A tyrosine on one of the target's helices, with a lysine one turn away, offers a binder both an aromatic face and a polar hydroxyl. The target is the UPF0122 protein GX775_00300 from Erysipelothrix sp., possibly just one domain of it, and the binder is a nanobody. Every structure here is computed, and every verdict on binding comes from a prediction, not a measurement.

Target: MSNLLKKTQAMNDLLDRYELLLTKRQLDVMNLYYKEDLSYQEIADDLGISKSAIYDIIKRVTLNLSEYEEKLSLVKKHYQQEAFLEALKALESDEVDQLIKQYEEENNG

Starting nanobody: QVQLVETGGGLVQPGGSLRLSCTASGFTFSFILATWYRQAPGKQRELVAVIDVIIGITNYTDSVRGRFTISRDNTKNMVYLQMNSLKPEDTAVYYCNVDDNDSWGQGTQVTVSS

In silico complex, binder last:
Amino acid sequence: MSNLLKKTQAMNDLLDRYELLLTKRQLDVMNLYYKEDLSYQEIADDLGISKSAIYDIIKRVTLNLSEYEEKLSLVKKHYQQEAFLEALKALESDEVDQLIKQYEEENNG
Amino acid sequence: QVQLVETGGGLVQPGGSLRLSCTASGFTFSFILATWYRQAPGKQRELVAVIDVIIGITNYTDSVRGRFTISRDNTKNMVYLQMNSLKPEDTAVYYCNVDDNDSWGQGTQVTVSS
Repeated sequence: MSNLLKKTQAMNDLLDRYELLLTKRQLDVMNLYYKEDLSYQEIADDLGISKSAIYDIIKRVTLNLSEYEEKLSLVKKHYQQEAFLEALKALESDEVDQLIKQYEEENNG
Repeated sequence: QVQLVETGGGLVQPGGSLRLSCTASGFTFSFILATWYRQAPGKQRELVAVIDVIIGITNYTDSVRGRFTISRDNTKNMVYLQMNSLKPEDTAVYYCNVDDNDSWGQGTQVTVSS
């Protein structure tokens, strides 16, 4: 199992669940840093802002995302639901599989 | 600009321990993310350990999990890697990095010989 993506996986999970709570600038900086793997200098060049401003954005957003997850647990609930659905699929029941299909179509996540 | 100096490497027998240190200077703010990488001769540099100081998460490549511990002293801009139960396959030059800085230090050689 490669660990290259694990330094960013926890943050990517948070970003995926809470992105609607971020400003566009905040989301752009976080995506460039964690998903596109750009350095501070590369982001500074792209956005025309200082490395100090990038650091401040990353720090503030990381603190906010940590607080959101502490209070709302959306990432935790997502993985609990995934594990539950996988356990149901393991029953190999046509009736259960049809209910799962209906549920996923209504809740698409 | 950030300057990185790795120390603490050396020659050790299998089963032994070493503690690596990384000093980051020229950094104008506390780092958020610190990493250790290693590179064995003829191989690509690989991630070994990471620490995010805000969300409180450490993580490790599978081959070192349970044997290595990353930590930091933010008051001195220092990062550490405690390496226990060392194996010959841990032989490599070890490098640190903070906040994905583009610059690399010279690294510190760790040699585990049977």

Numbering is sequential along each chain, not by an antibody scheme. That tyrosine is the target's Tyr55, and the nanobody's CDR1 lies against it. Each mutant is built on the best design so far, called the reference, and compared with it. Swapped residues are always the binder's, and the residues they touch are the target's.

Q: Phe29 in CDR1 rests on target Tyr40 and Tyr55, and Ile54 in CDR2 on Lys59, Thr62 and Leu63. Does F29I+I54Q lose predicted affinity?

A: Yes, a great deal, and no reliable pose emerges. Removing a ring and making a greasy contact polar could each hurt, but we cannot separate them.

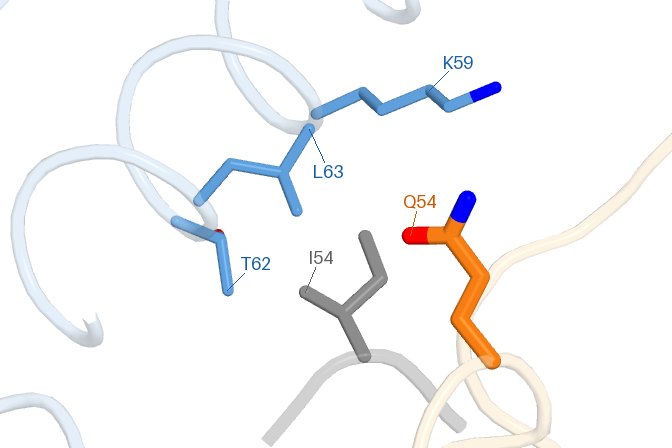
I54Q near target Lys59, Thr62 and Leu63, overlaid on the earlier pose, with the old side chain gray, the new one orange and target residues blue. Here and below, any dashes link polar atoms that lie close in one sampled model; some don't hold up in repeat predictions, and the text doesn't count them.

Q: In CDR2, Asp52 grazes target Tyr34 and Asn59 grazes Lys6. Is D52L+N59Y tolerated without loss of predicted affinity?

A: No, predicted affinity falls, and the placement becomes uncertain. These small polar residues may matter more than their light contacts suggest.

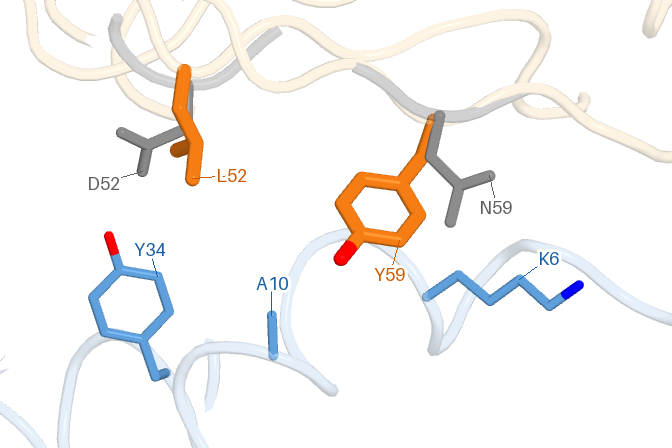
D52L+N59Y near target Lys6, Ala10 and Tyr34, overlaid on the earlier pose.

Q: Ile55 in CDR2 touches target Ser66, while Asp100 in CDR3 pairs with Lys7 but sits near the like-charged Asp37. Can we order I55V+D100G without expecting to lose binding?

A: Yes, predicted binding holds steady, though the reference stays. The pose shifts: Val55 meets Thr62, Leu63 and Ser66, Gly100 has no lasting partner, and binder Ser30 loses its backbone hydrogen bond to Tyr55. Gains and losses perhaps cancel.

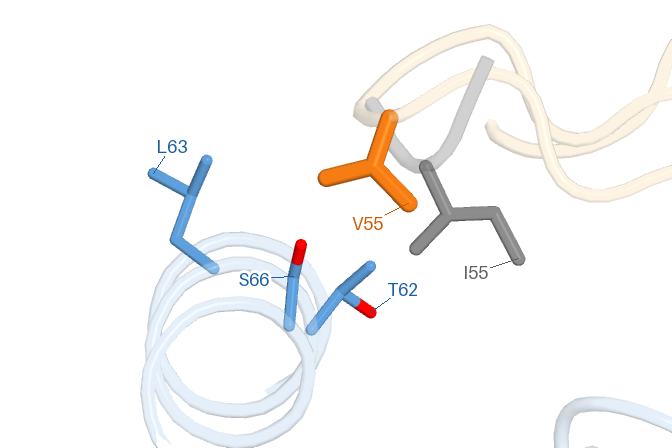
I55V with target Thr62, Leu63 and Ser66.

Q: Take Phe29 again, against target Tyr40 and Tyr55. Which way does F29R move predicted binding?

A: Upward, and this becomes the reference. Arg29 keeps only Tyr55, while binder Asp100 leaves Lys7 and Asp37 to settle against Ser39 and Tyr40, hydrogen-bonding to the latter's backbone. Arginine can lie along an aromatic ring, and the relief of charge repulsion at Asp100 may also help.

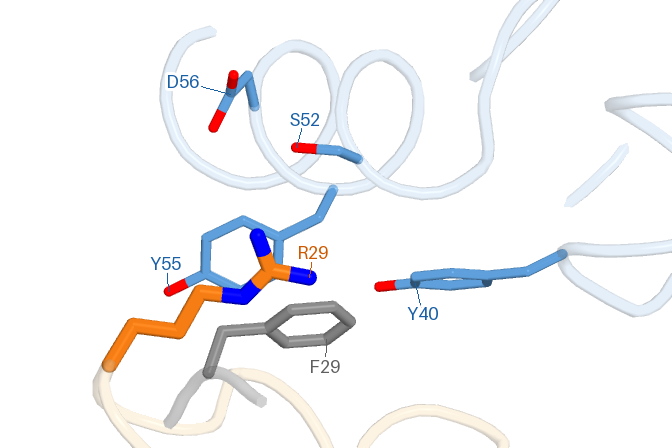
F29R with target Tyr40, Ser52, Tyr55 and Asp56.

Q: Asp52 now hydrogen-bonds to target Tyr34. Is D52Y predicted to bind more tightly than the reference?

A: No, modelled binding is far weaker, with no dependable pose. The loop as it stands may be unable to seat a large ring.

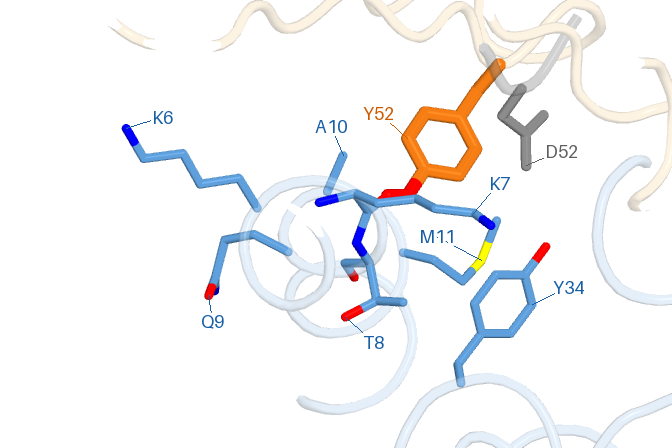
D52Y with target Lys6 through Met11 and Tyr34.

Q: Asp99 in CDR3 brushes target Tyr33, Tyr40 and Tyr55. Does D99Y lose predicted affinity?

A: Yes, heavily, and the complex is no longer well defined. Another ring among these tyrosines may cause crowding, or the acid itself may matter.

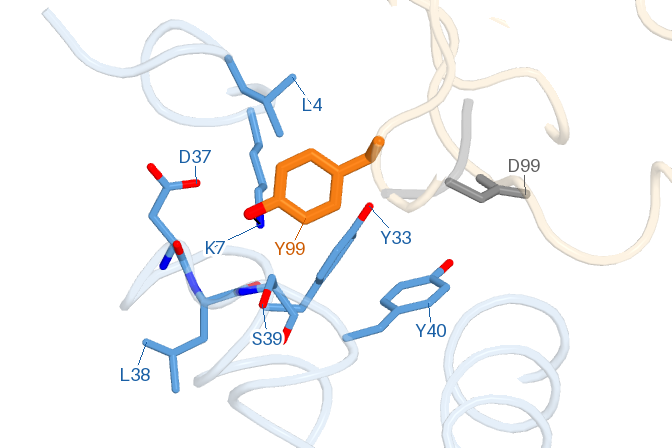
D99Y with target Lys7, Tyr33, Tyr40 and nearby residues.

Q: Return to Asp52 and its hydrogen bond with target Tyr34. Is D52N tolerated in the prediction?

A: Yes, predicted affinity is essentially unchanged, and we keep the reference. Asn52 makes the same bond, so the negative charge appears dispensable.

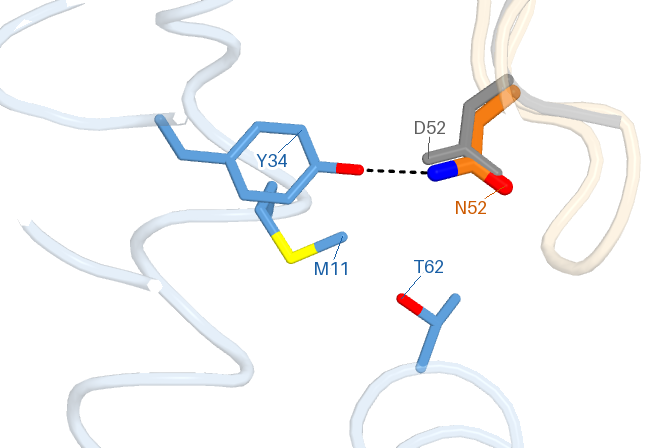
D52N with target Met11, Tyr34 and Thr62.

Q: Ser30 in CDR1 hydrogen-bonds to target Tyr55 and Lys59, Asp52 bonds to Tyr34, and Asp100 lies on Ser39 and Tyr40. Can we order S30R+D52G+D100N without expecting weaker binding?

A: No, predicted binding drops sharply and no convincing pose remains. Arginine beside Lys59 could be repelled, and glycine has no side chain to offer Tyr34, but no swap can be singled out.

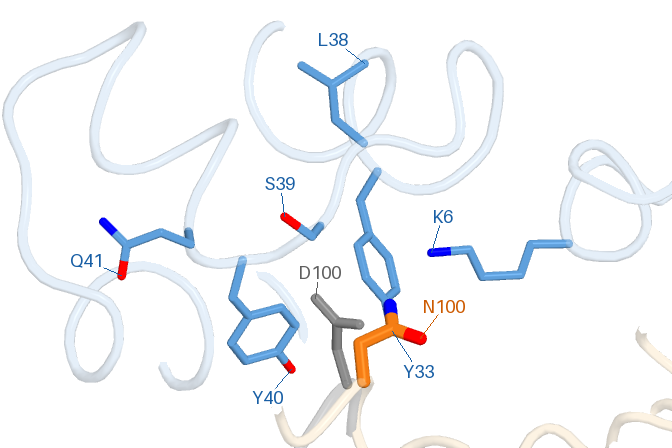
D100N near target Ser39, Tyr40 and Gln41, overlaid on the earlier pose.

Q: In the current reference, Ile55 leans on target Thr62. In which direction does I55L take predicted binding?

A: Up, so the swap is carried forward. Leu55 touches Leu14 and Ser66 as well as Thr62. Branching farther from the backbone probably lets it reach this partly hydrophobic patch without added bulk.

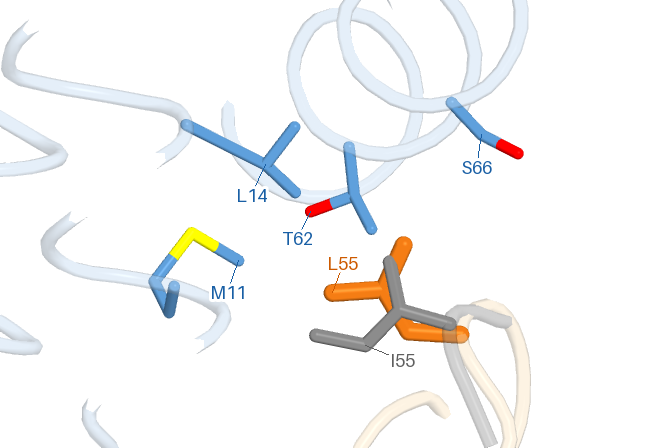
I55L with target Met11, Leu14, Thr62 and Ser66.

Q: Arg29 lies against target Tyr55. Does R29Y bind more tightly in the model?

A: No, predicted binding is weaker. Tyr29 still touches Tyr55, but the pose shifts. Arginine has now outdone both phenylalanine and tyrosine, suggesting that charge or flexibility is worth more here than a ring.

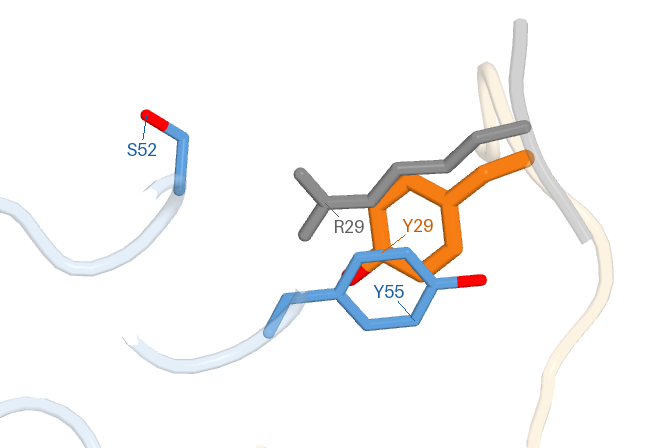
R29Y with target Ser52 and Tyr55.

Q: Asp52 still bonds to target Tyr34, and its CDR2 neighbour Val53 has no regular partner. Does D52Y+V53P lose predicted affinity?

A: No, it gains predicted affinity and becomes the reference. Tyr52 nestles against Met11 and Tyr34 and hydrogen-bonds to the backbone of Lys7. Binder Thr35 and Asp100 also engage Lys7, although binder Asp102 loses a salt bridge to Lys51.

Why did D52Y fare so differently before? Pro53 makes no steady contact, but it may shape the loop to seat the ring. Leu55 has also arrived since then, so we cannot credit proline alone.

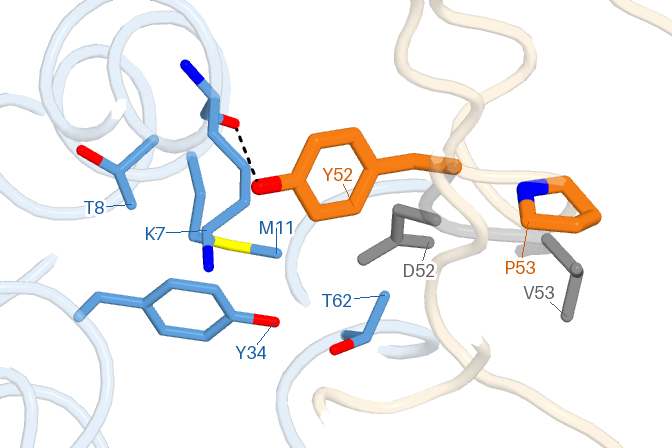
D52Y+V53P with target Lys7, Thr8, Met11, Tyr34 and Thr62.

Q: Arg29 rests on target Tyr55, and Ser30 hydrogen-bonds to Tyr55 and Lys59. Is R29F+S30D tolerated without a predicted loss?

A: No, predicted affinity falls steeply and the pose is unresolved. That fits the earlier preference for arginine at 29, but does not test Asp30 by itself.

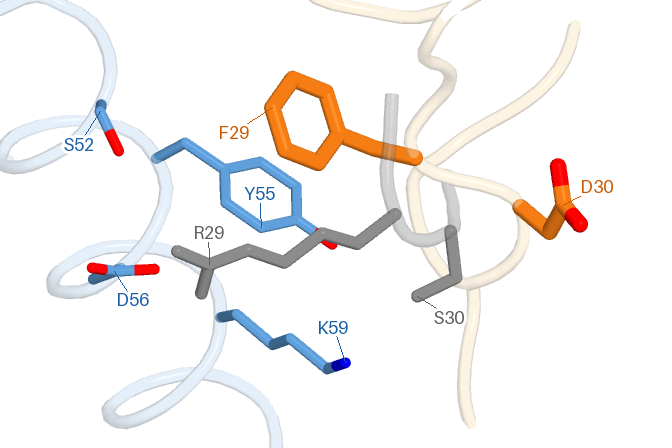
R29F+S30D near target Ser52, Tyr55, Asp56 and Lys59, overlaid on the earlier pose.

Q: Ile32 in CDR1 sits on target Tyr55, Ile58 and Lys59; Tyr52 engages Lys7, Met11 and Tyr34; and Asp99 skims Tyr33, Tyr40 and Tyr55. Can we order I32F+Y52D+D99E and expect binding to hold?

A: No, predicted binding is far worse, without a trustworthy pose. Phe32 may be too large, and Asp52 gives up the ring's packing, but each swap's share is unknown.

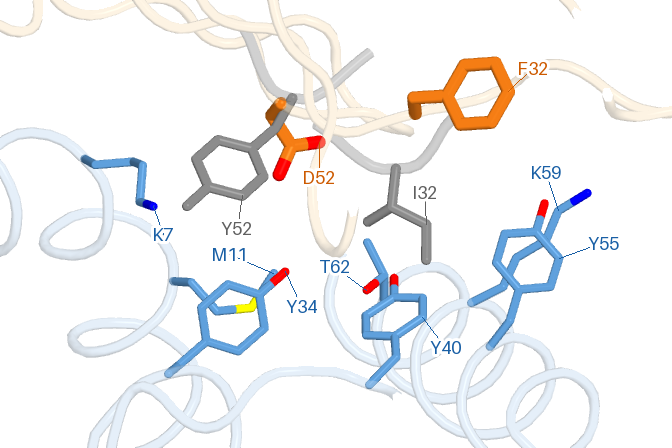
Y52D and I32F near target Met11, Tyr34, Tyr55 and Lys59, overlaid on the earlier pose.

Q: Leu33 in CDR1 only just reaches target Lys7 and Tyr33. Which way does predicted binding go with L33M?

A: Sharply downward. Met33 merely grazes Tyr33, and binder Thr35 loses Lys7, yet binder Ser30 and Asp99 gain hydrogen bonds. The contacts do not explain so large a drop.

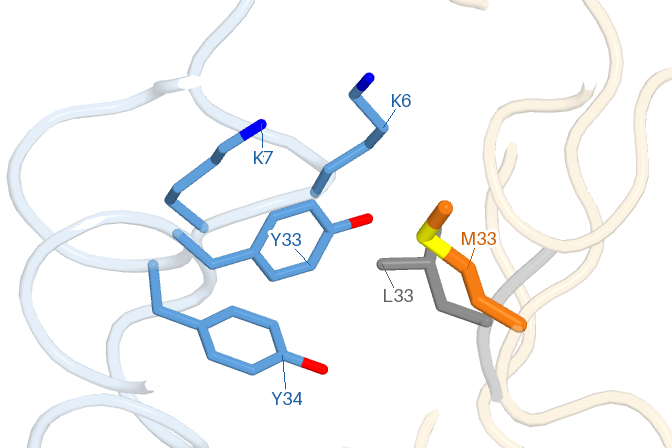
L33M with target Lys6, Lys7, Tyr33 and Tyr34.

Q: Ile32 covers target Tyr55, Ile58 and Lys59, next to Leu33 with its light touch on Lys7 and Tyr33. Is I32S+L33D predicted to bind more tightly?

A: No, modelled binding is much weaker, and the nanobody finds no clear position. Making both residues polar probably strips away a hydrophobic surface that this site needs.

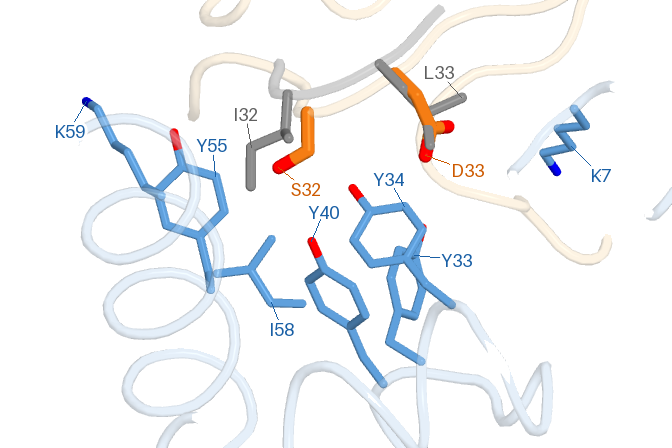
I32S+L33D with target Lys7, Tyr33, Tyr55, Ile58 and Lys59.

Q: Leu33 brushes target Lys7 and Tyr33, while Tyr52 holds Lys7, Met11 and Tyr34. Does L33R+Y52N lose predicted affinity?

A: Yes, by a wide margin, with no credible pose. Arginine could repel Lys7. Asparagine at 52 was harmless when it replaced aspartate, but here it removes a well-packed ring, so either swap may be responsible.

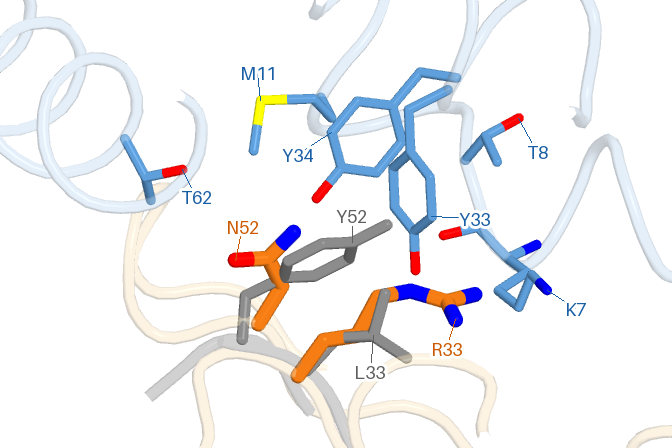
Y52N and L33R near target Lys7, Met11, Tyr33 and Tyr34, overlaid on the earlier pose.

Q: Leu55 fits against target Leu14, Thr62 and Ser66. Does the model tolerate L55F without loss of affinity?

A: No, the predicted loss is large. Phe55 keeps those partners and adds Met11 and Leu65, while binder Thr35 loses Lys7. More contact need not mean a better fit: the ring may strain the rest of the interface.

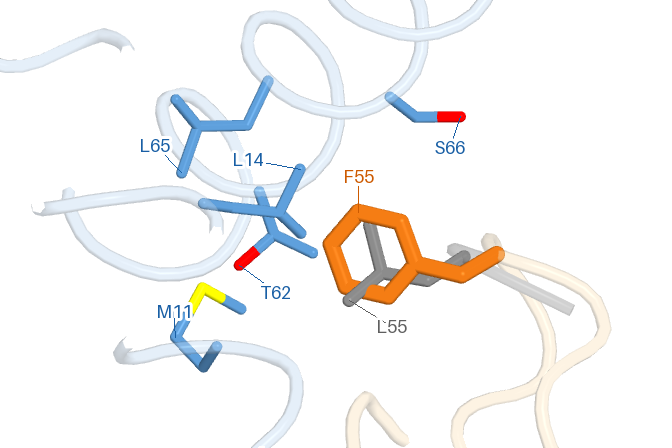
L55F with target Met11, Leu14, Thr62, Leu65 and Ser66.

Q: Asn59 now hydrogen-bonds to the backbone of target Lys6. Can we order N59M without expecting to lose binding?

A: No, predicted binding falls a long way, and the pose is in doubt. Methionine cannot replace the amide's hydrogen bond, which is the likely cause.

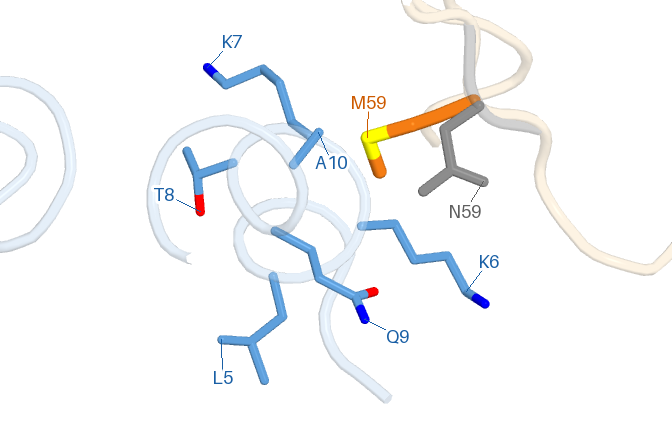
N59M near target Leu5 through Ala10, overlaid on the earlier pose.

Q: Ser30 bonds to target Tyr55 and Lys59, Leu33 grazes Lys7 and Tyr33, and Asp99 skims Tyr33, Tyr40 and Tyr55. Which way does S30D+L33M+D99E move predicted binding?

A: Upward, and all three swaps are kept. Asp30 retains the backbone bond to Tyr55 and forms a salt bridge with Lys59. Met33 presses on Lys7 and Tyr33, and Glu99 lies against Tyr40 while its backbone bonds to Tyr33. Binder Asp100 trades Lys7 and Tyr33 for Tyr40.

Each swap has appeared in a much poorer mutant, L33M on its own. They seem to depend on their company, and none earns the credit alone.

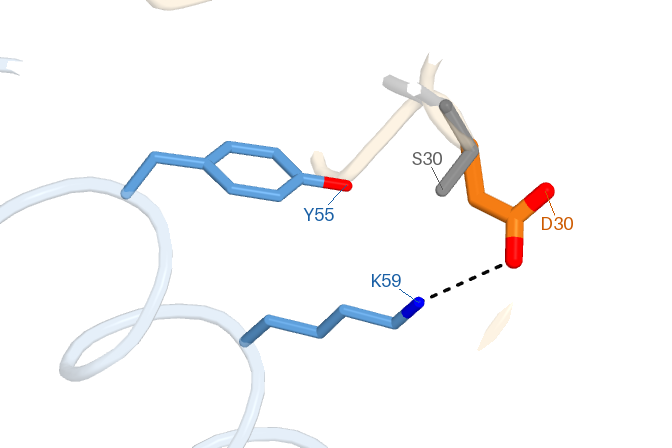
S30D with target Tyr55 and Lys59.

This mutant is the best overall, carrying F29R+S30D+L33M+D52Y+V53P+I55L+D99E. It is predicted to bind far better than the starting nanobody, and its modelled interface is confident.

Final nanobody: QVQLVETGGGLVQPGGSLRLSCTASGFTRDFIMATWYRQAPGKQRELVAVIYPILGITNYTDSVRGRFTISRDNTKNMVYLQMNSLKPEDTAVYYCNVEDNDSWGQGTQVTVSS

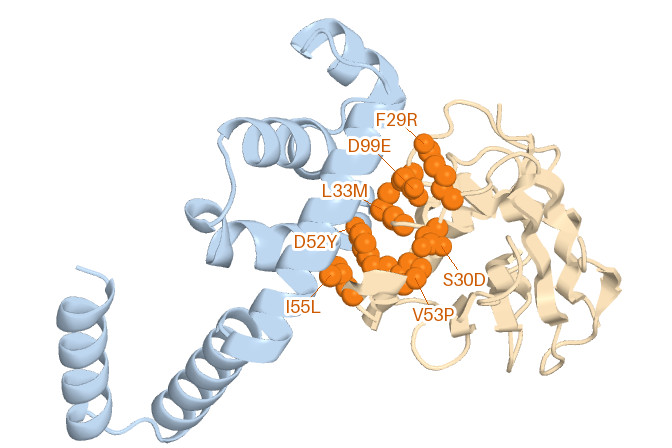
The whole final complex, with the target pale blue, the binder pale orange and side chains that differ from the start as orange spheres.

So what does this target want? Around its Tyr55, the predictions favor arginine at binder position 29 and a compact hydrophobe at 32, although Ile32 is only ever swapped alongside other residues. They favor an acid at 30 facing Lys59 when Met33 and Glu99 come with it, those two covering target Lys7, Tyr33 and Tyr40.

In CDR2, they favor Tyr52 against target Met11 and Tyr34, in the company of Pro53 and Leu55; in the earlier loop, a small hydrogen-bonding residue does better. Position 55 suits leucine, and 59 an amide that reaches the backbone of target Lys6. The final model also keeps binder Ile54 on target Thr62 and Leu63, and uses framework Tyr37, Leu47 and Asp62 around target Lys6 and Lys7, though these framework residues are untested.

The predictions disfavor rings at binder positions 29, 55 and 99, methionine at 59, and combinations that put polar or charged residues at 32 or 33. They also warn against moving Tyr52 or Met33 into a design without the swaps that accompany them.